Side-chain swaps in a minibinder against a TfoX N-terminal domain-containing protein

The starting design is a helical minibinder of 74 residues, modelled with its first and third helices against strands and loops of a TfoX N-terminal domain-containing protein. All structures and binding effects described here are computed, and none has been measured in a laboratory.

Target sequence: MALDQELVLRLTELLADEPDIGEKRMFGGHAFLVGGHLTVAASRTGGLLVRVDPDEAPALLERDGVEPMVMRGREMRNWLHVAPEAIRSKRQLQPWVRRAVAFVRGL

Starting design: SKAEKVVNFAKDLMKNFPEDPKADELLKELYKALEKSKLSEEDAMQKVFNVAVDNAESDSKDFLKKALDAFKKQ

Co-folded model of the target and the binder:
């Protein structure tokens, strides 16, 4: 699947007021950095890659359309993949972005 | 071996960073540190991944230095 350019634009808009935002092509996708920490990304295969508190991850994984981020067959703790159908609206996407930003700023 | 698999994972992550010719020596040091590490393959890969996401503006040399430092604290 191709990179989701619409999701990139939506993430850009949601992050427009955050200080110290960076962008980088990473993991084949389009990643956003907060204070130099990779925070969210538009996945190369579609959907949102999102960084979360590892203590929250088990509960979040119970939600429809949420699964662990997998790299080279390994699940990456702190990182979730959220399916495109679970983030179609701003009301669905924005809480994920806010959660990830809040986690990274607490590092 | 664990060390080989984790170094190969680190090499894959390096594709996200500008290349640096001095990285080869750091890869050898990382390999040696991984051979001595008590971490499982999964935990070691997670640690390398965490370094990559927290230092995404780095080059390959700086990424590898920070990865190596993360294993020296074990």
């Amino acid at each position: 699947m191709a990179l989701d350019q619409e999701l990139v634009l939506r993430l850009t808009e949601l992050l427009a007021d955050e200080p110290d935002i960076g962008e980088k092509r990473m993991f084949g996708g389009h990643a956003f950095l907060v204070g130099g920490h990779l925070t969210v990304a538009a996945s190369r295969t579609g959907g949102l890659l999102v960084r979360v508190d590892p203590d929250e991850a088990p509960a979040l994984l119970e939600r429809d359309g949420v699964e662990p981020m997998v790299m080279r067959g390994r699940e990456m703790r702190n990182w979730l993949h959220v399916a495109p159908e679970a983030i179609r609206s701003k009301r669905q996407l924005q809480p994920w972005v806010r959660r990830a930003v809040a986690f990274v700023r607490g590092l | 071996s664990k060390a080989e698999k984790v170094v190969n994972f680190a090499k894959d992550l390096m594709k996200n960073f500008p290349e640096d010719p001095k990285a080869d020596e750091l890869l050898k040091e990382l390999y040696k540190a991984l051979e001595k590490s008590k971490l499982s393959e999964e935990d070691a890969m997670q640690k390398v991944f965490n370094v990559a996401v927290d230092n995404a503006e780095s080059d390959s040399k700086d990424f590898l230095k920070k990865a190596l430092d993360a294993f020296k604290k074990q």

On the binder's third helix, Phe49 sits among the target's Phe27, Met69, Met71, Met76 and Trp79, and Val53 lies against target Phe27, Leu38 and Trp79. Binder Glu41, Asp43 and Asp54 form salt bridges with target Arg74, Arg77 and Arg51, respectively. From the first helix, Phe9 meets target Met71, Arg72 and Met76. Each design below is made from and compared with the working design, the best so far.

The first design combines E41R and F49N. Binder Glu41 pairs with target Arg74, and Phe49 fills the patch of methionines and aromatic rings. The combination is predicted to be very harmful, and no reliable binding pose emerges. Charge repulsion and a polar amide in a hydrophobic site are both plausible causes.

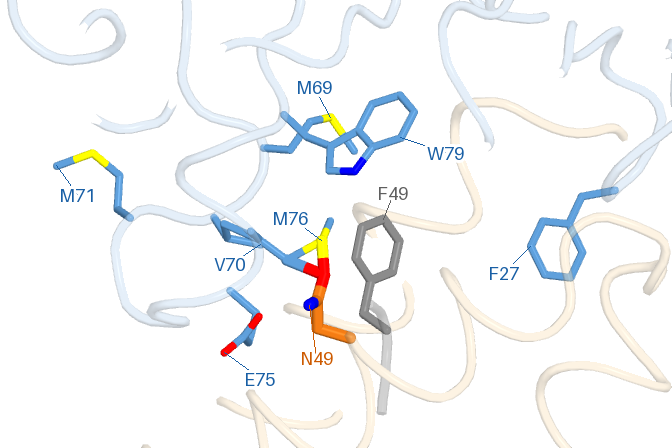
F49N is shown with target Phe27, Met69, Met71, Met76 and Trp79, with the old side chain in gray, the new one in orange and target residues in blue. Only one of the repeated predictions is pictured each time, with dashes for its possible hydrogen bonds; the discussion ignores those that don't recur across predictions.

Next come D12Q, E42T and Q46D. Binder Asp12 forms a salt bridge with target Arg72, Glu42 grazes Arg77, and Gln46 lies against Met76 and Arg77, hydrogen bonding to the latter's backbone. The set is predicted to be harmless but brings no gain, and is not kept. Gln12 hydrogen bonds to target Arg72, Thr42 brushes Arg74, and Asp46 forms a salt bridge with Arg77, so new polar contacts may offset the old.

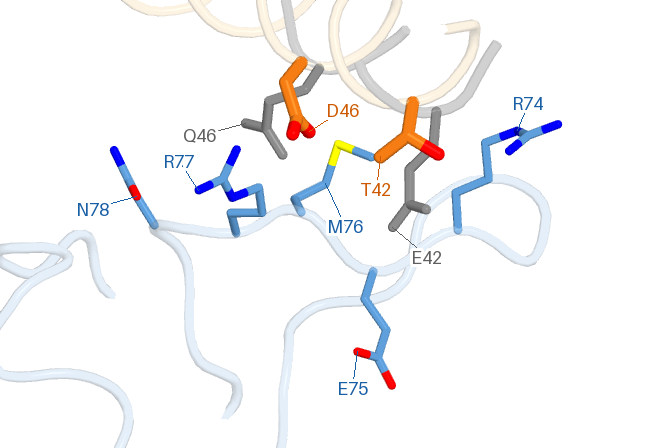
Q46D and E42T are shown with target Arg74, Met76 and Arg77.

E19P and L26V alter a binder loop and the second helix, where neither Glu19 nor Leu26 has lasting contact with the target. The pair is predicted to be helpful and enters the working design. The new residues also stay off the target, so their contacts do not explain the gain. Proline might stiffen the loop, but neither swap is tested alone.

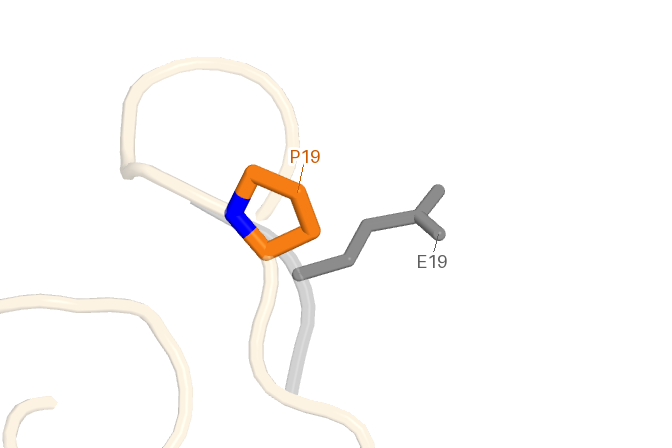
E19P is shown with no target residue near enough to draw.

E57N replaces a binder loop glutamate that rests against target Leu33 and Gly36. This swap is predicted to be strongly harmful. Asn57 only skims target Lys24 and Leu33, and binder Ala56 shifts its packing from Leu33 to Lys24. Binder Asp54 stops packing against target His37, and Glu42 loses a salt bridge to Arg77. The longer glutamate may help seat the loop.

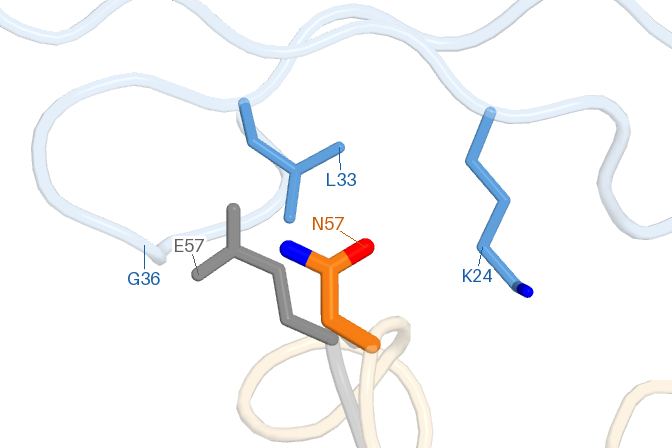
E57N is shown with target Lys24, Leu33 and Gly36.

Another design joins M45K, V53F and A56Y. Binder Met45 leans on target Arg74, Val53 adds a backbone hydrogen bond with Leu38 to its hydrophobic contacts, and Ala56 touches Leu33 while its backbone bonds to Lys24 and Gly36. Together the swaps are predicted to be very harmful. The binder cannot be placed with confidence, perhaps because the rings crowd close-fitting sites or the lysine repels target Arg74.

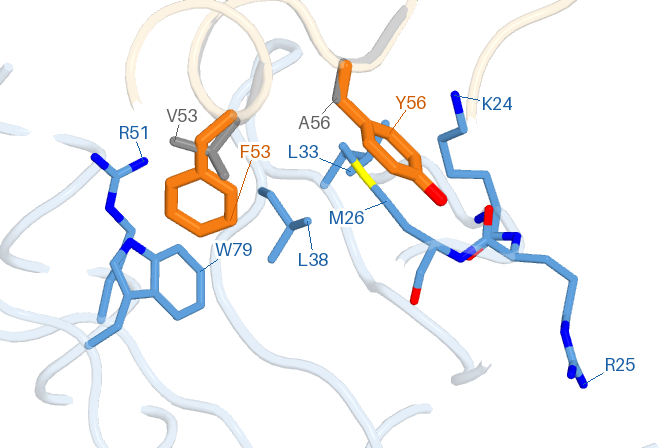
V53F and A56Y are laid onto the earlier design's pose, with target Lys24, Met26, Leu33, Leu38 and Trp79.

E42D shortens a third-helix glutamate that, in the working design, forms a salt bridge with target Arg77. It is predicted to be helpful and is carried forward. Asp42 pairs with target Arg74 instead. The shorter side chain may hold its charge in a better place along this arginine-rich loop.

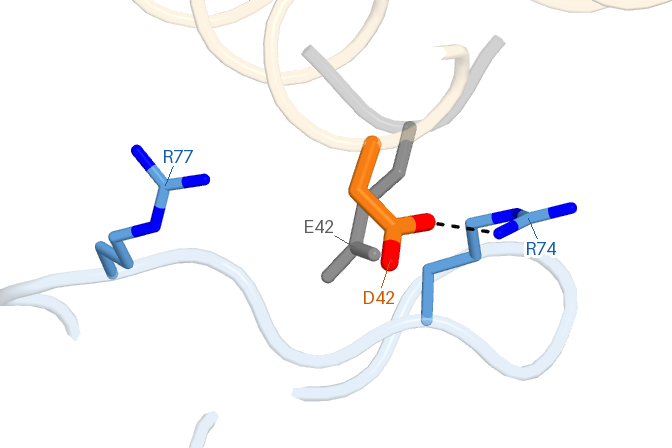
E42D is shown with target Arg74 and Arg77.

N16H and A52Y follow. Binder Asn16 lies against target Met26 and Phe27, hydrogen bonds to the Phe27 backbone, and bonds through its own backbone to Lys24; binder Ala52 just reaches Met26. The result is predicted to be highly harmful. His16 lacks the bond to Phe27, Tyr52 presses on target Met26 and Leu38, and binder Leu13, Phe17 and Val53 lose packing contacts. The missing bond, the added bulk or both could be responsible.

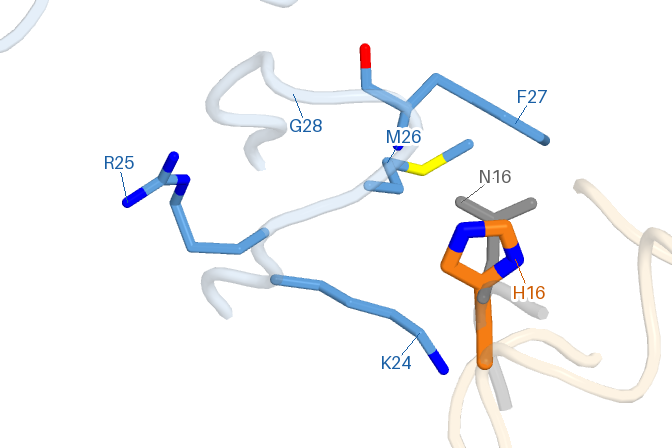
N16H is shown with target Lys24, Met26 and Phe27.

With E57G, the binder glutamate lying against target Leu33 and Gly36 becomes glycine. The swap is predicted to be very harmful. Gly57 makes only glancing contact with either residue. As with asparagine, lost reach is a likely reason, and glycine may also loosen the loop.

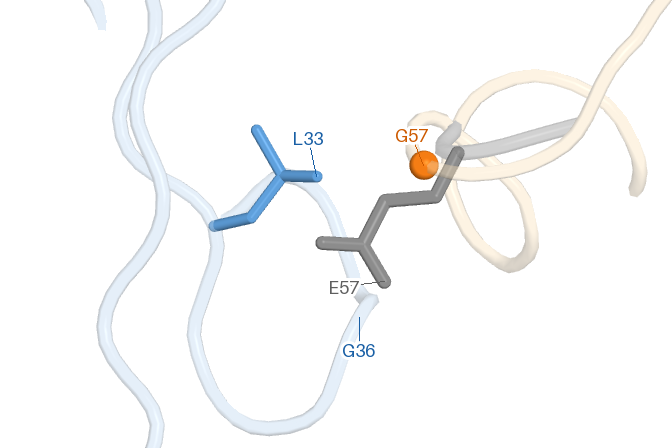
E57G is shown with target Leu33 and Gly36.

Q46E is paired with A56Q. Binder Gln46 contacts target Met76 and bonds to the Arg77 backbone, while Ala56 nestles against Met26 and Leu33 with backbone bonds to Lys24 and Gly36. The pair is predicted to be severely harmful, leaving no dependable pose. Glutamate's side chain cannot donate a hydrogen bond as glutamine's can, and position 56 may lack room for a long residue.

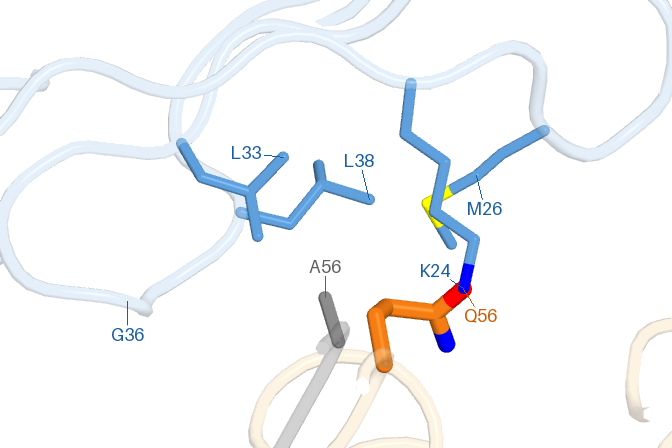
A56Q is shown with target Lys24, Met26, Leu33, Gly36 and Leu38.

A52V enlarges the third-helix alanine that lightly touches target Met26. On its own it is predicted to be very harmful. Val52 merely brushes target Met26 and Phe27, while binder Leu13 leaves Met71, Val53 leaves Phe27, and Ala56 loses its backbone bond with Gly36. This suggests that a small residue here lets its neighbours settle onto the target.

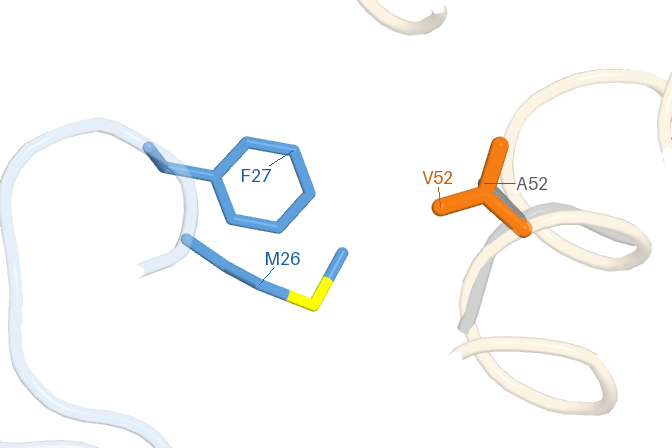
A52V is shown with target Met26 and Phe27.

E41W and V53F put aromatic rings where binder Glu41 pairs with target Arg74 and Val53 meets Phe27, Leu38 and Trp79. They are predicted to be strongly harmful, and the modelled placement is uncertain. Both designs containing Phe53 behave this way, which hints at crowding, although each carries other swaps.

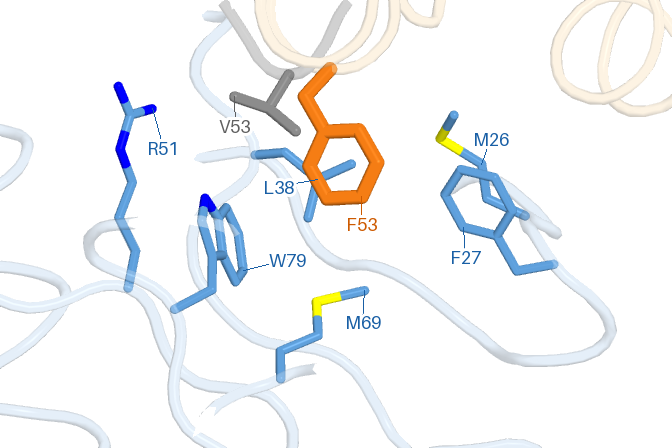
V53F is shown with target Phe27, Leu38 and Trp79.

The next design carries N8A, N16D and M45V. Binder Asn8 has no consistent target contact, Asn16 engages target Lys24, Met26 and Phe27, and Met45 rests on Arg74. The trio is predicted to be helpful and joins the working design. Ala8 grazes target Arg72, Val45 still meets Arg74, and Asp16 keeps the hydrogen bonds but no longer packs against Phe27. Binder Gln46, Val53 and Ala56 also shed some packing, so contacts alone do not explain the gain. Alanine's preference for helices or added negative charge near a basic surface might contribute.

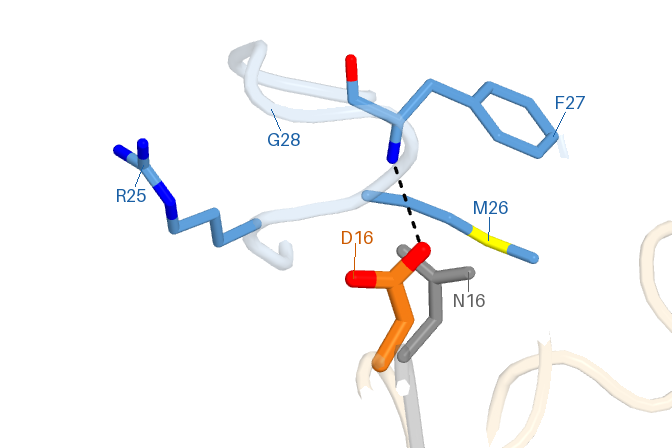
N16D is shown with target Arg25, Met26, Phe27 and Gly28.

F49L exchanges the binder ring among target Phe27, Met69, Met71, Met76 and Trp79 for an aliphatic side chain. The exchange is predicted to be very harmful. Leu49 reaches only Met71 and Met76. The first helix also shifts its contacts toward target Arg72 and Arg74, with Phe9 leaving the methionines and Asp16 losing its bond to Lys24. Hydrophobicity alone seems insufficient without the ring's breadth.

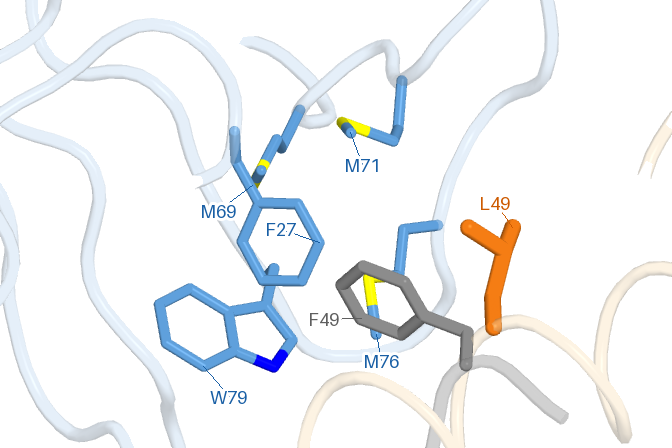
F49L is shown with target Phe27, Met69, Met71, Met76 and Trp79.

D16M and F49I change that same binder ring along with Asp16, which touches target Met26 and hydrogen bonds to Lys24 and Phe27. These swaps are predicted to be highly harmful. Met16 lies against Met26 and Phe27 without the bonds, Ile49 retains only Met76, and binder Phe9 loses its usual partners. The result fits a need for phenylalanine at 49, though the swap at 16 may share the blame.

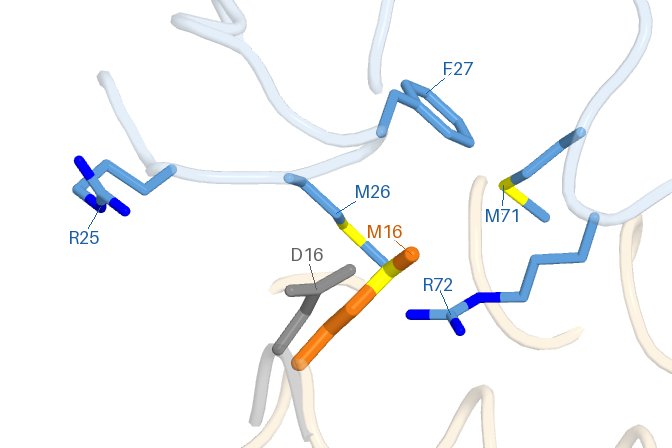
D16M is shown with target Met26, Phe27, Met71 and Arg72.

Y31G removes a second-helix tyrosine that makes no sustained contact with the target. It is predicted to be harmless, with no clear gain, and the working design keeps Tyr31. Gly31 likewise stays clear of the target, which probably accounts for the tolerance.

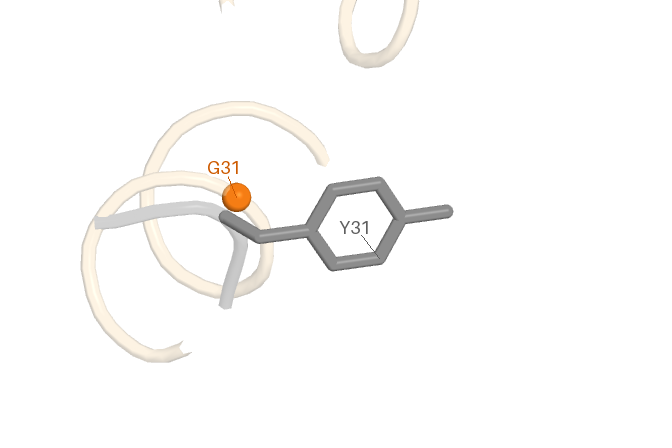
Y31G is shown with no target residue within drawing range.

D12V, A52L and A56S come together. Binder Asp12 rests on target Arg72, Ala52 skims Met26, and Ala56 touches Leu33 and bonds to Lys24. The combination is predicted to be very harmful. Val12 stays on Arg72, Leu52 presses against Met26 and Phe27, and Ser56 keeps its bond but trades Leu33 for Leu38. Binder Asp16 loses its backbone bond to Lys24. Bulk at 52 is a reasonable suspect, given A52V.

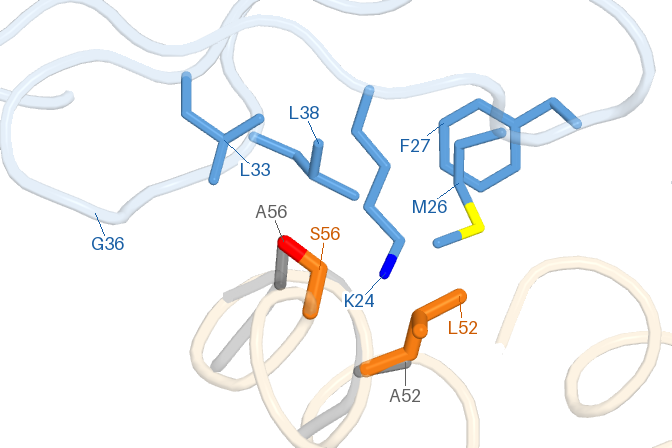
A56S and A52L are shown with target Lys24, Met26, Phe27, Leu33 and Leu38.

D12W, E41Y and Q46W replace the binder's polar partners of target Arg72, Arg74 and Arg77, respectively. The set is predicted to be strongly harmful. Each ring lies against its arginine, and Trp12 also reaches target Phe27 and Met71. However, the salt bridge from 41 and the hydrogen bond from 46 disappear, and binder Phe9, Leu13 and Val45 lose contacts. Added aromatic surface apparently does not make up for these losses.

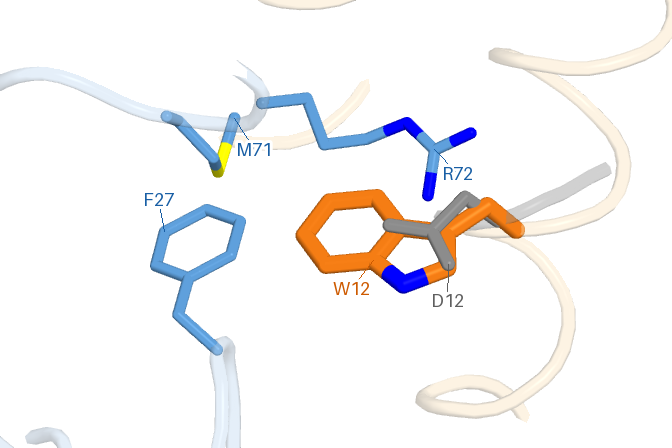
D12W is shown with target Phe27, Met71 and Arg72.

The best design overall carries N8A, N16D, E19P, L26V, E42D and M45V. It is predicted to be far better than the start, and its interface is modelled with confidence.

Final design: SKAEKVVAFAKDLMKDFPPDPKADEVLKELYKALEKSKLSEDDAVQKVFNVAVDNAESDSKDFLKKALDAFKKQ

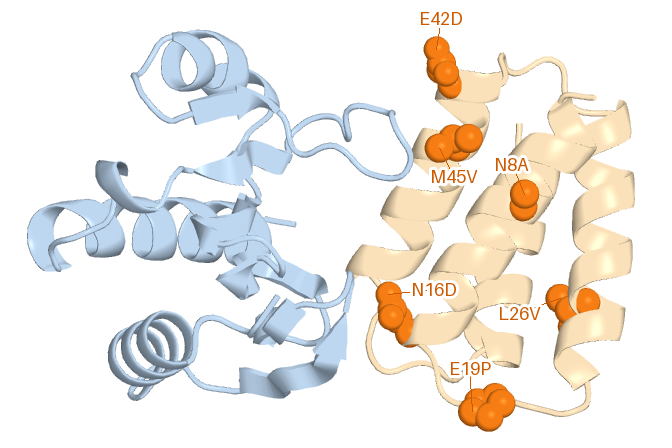
The final complex is shown with the target in pale blue, the binder in pale orange and side chains that differ from the start as orange spheres.

For this target, the predictions favor a hydrophobic centre made of binder Phe49, spanning the methionine and aromatic patch, with Phe9, Leu13 and a compact Val53 alongside. Around it they favor acidic binder residues: Glu41 and Asp42 for target Arg74, Asp43 for Arg77, and Asp54 for Arg51 and His37. Binder Asp16 and Gln46 supply hydrogen bonds to the target backbone, Ala52 and Ala56 stay small, and Glu57 reaches target Leu33.

Single swaps argue most directly against leucine at binder position 49, valine at 52, and asparagine or glycine at 57. With less certainty, because the swaps come in groups, the predictions also disfavor larger residues at 53 and 56, removal of the acid at 41, and side chains at 16 that give up the hydrogen bond to the backbone of target Phe27.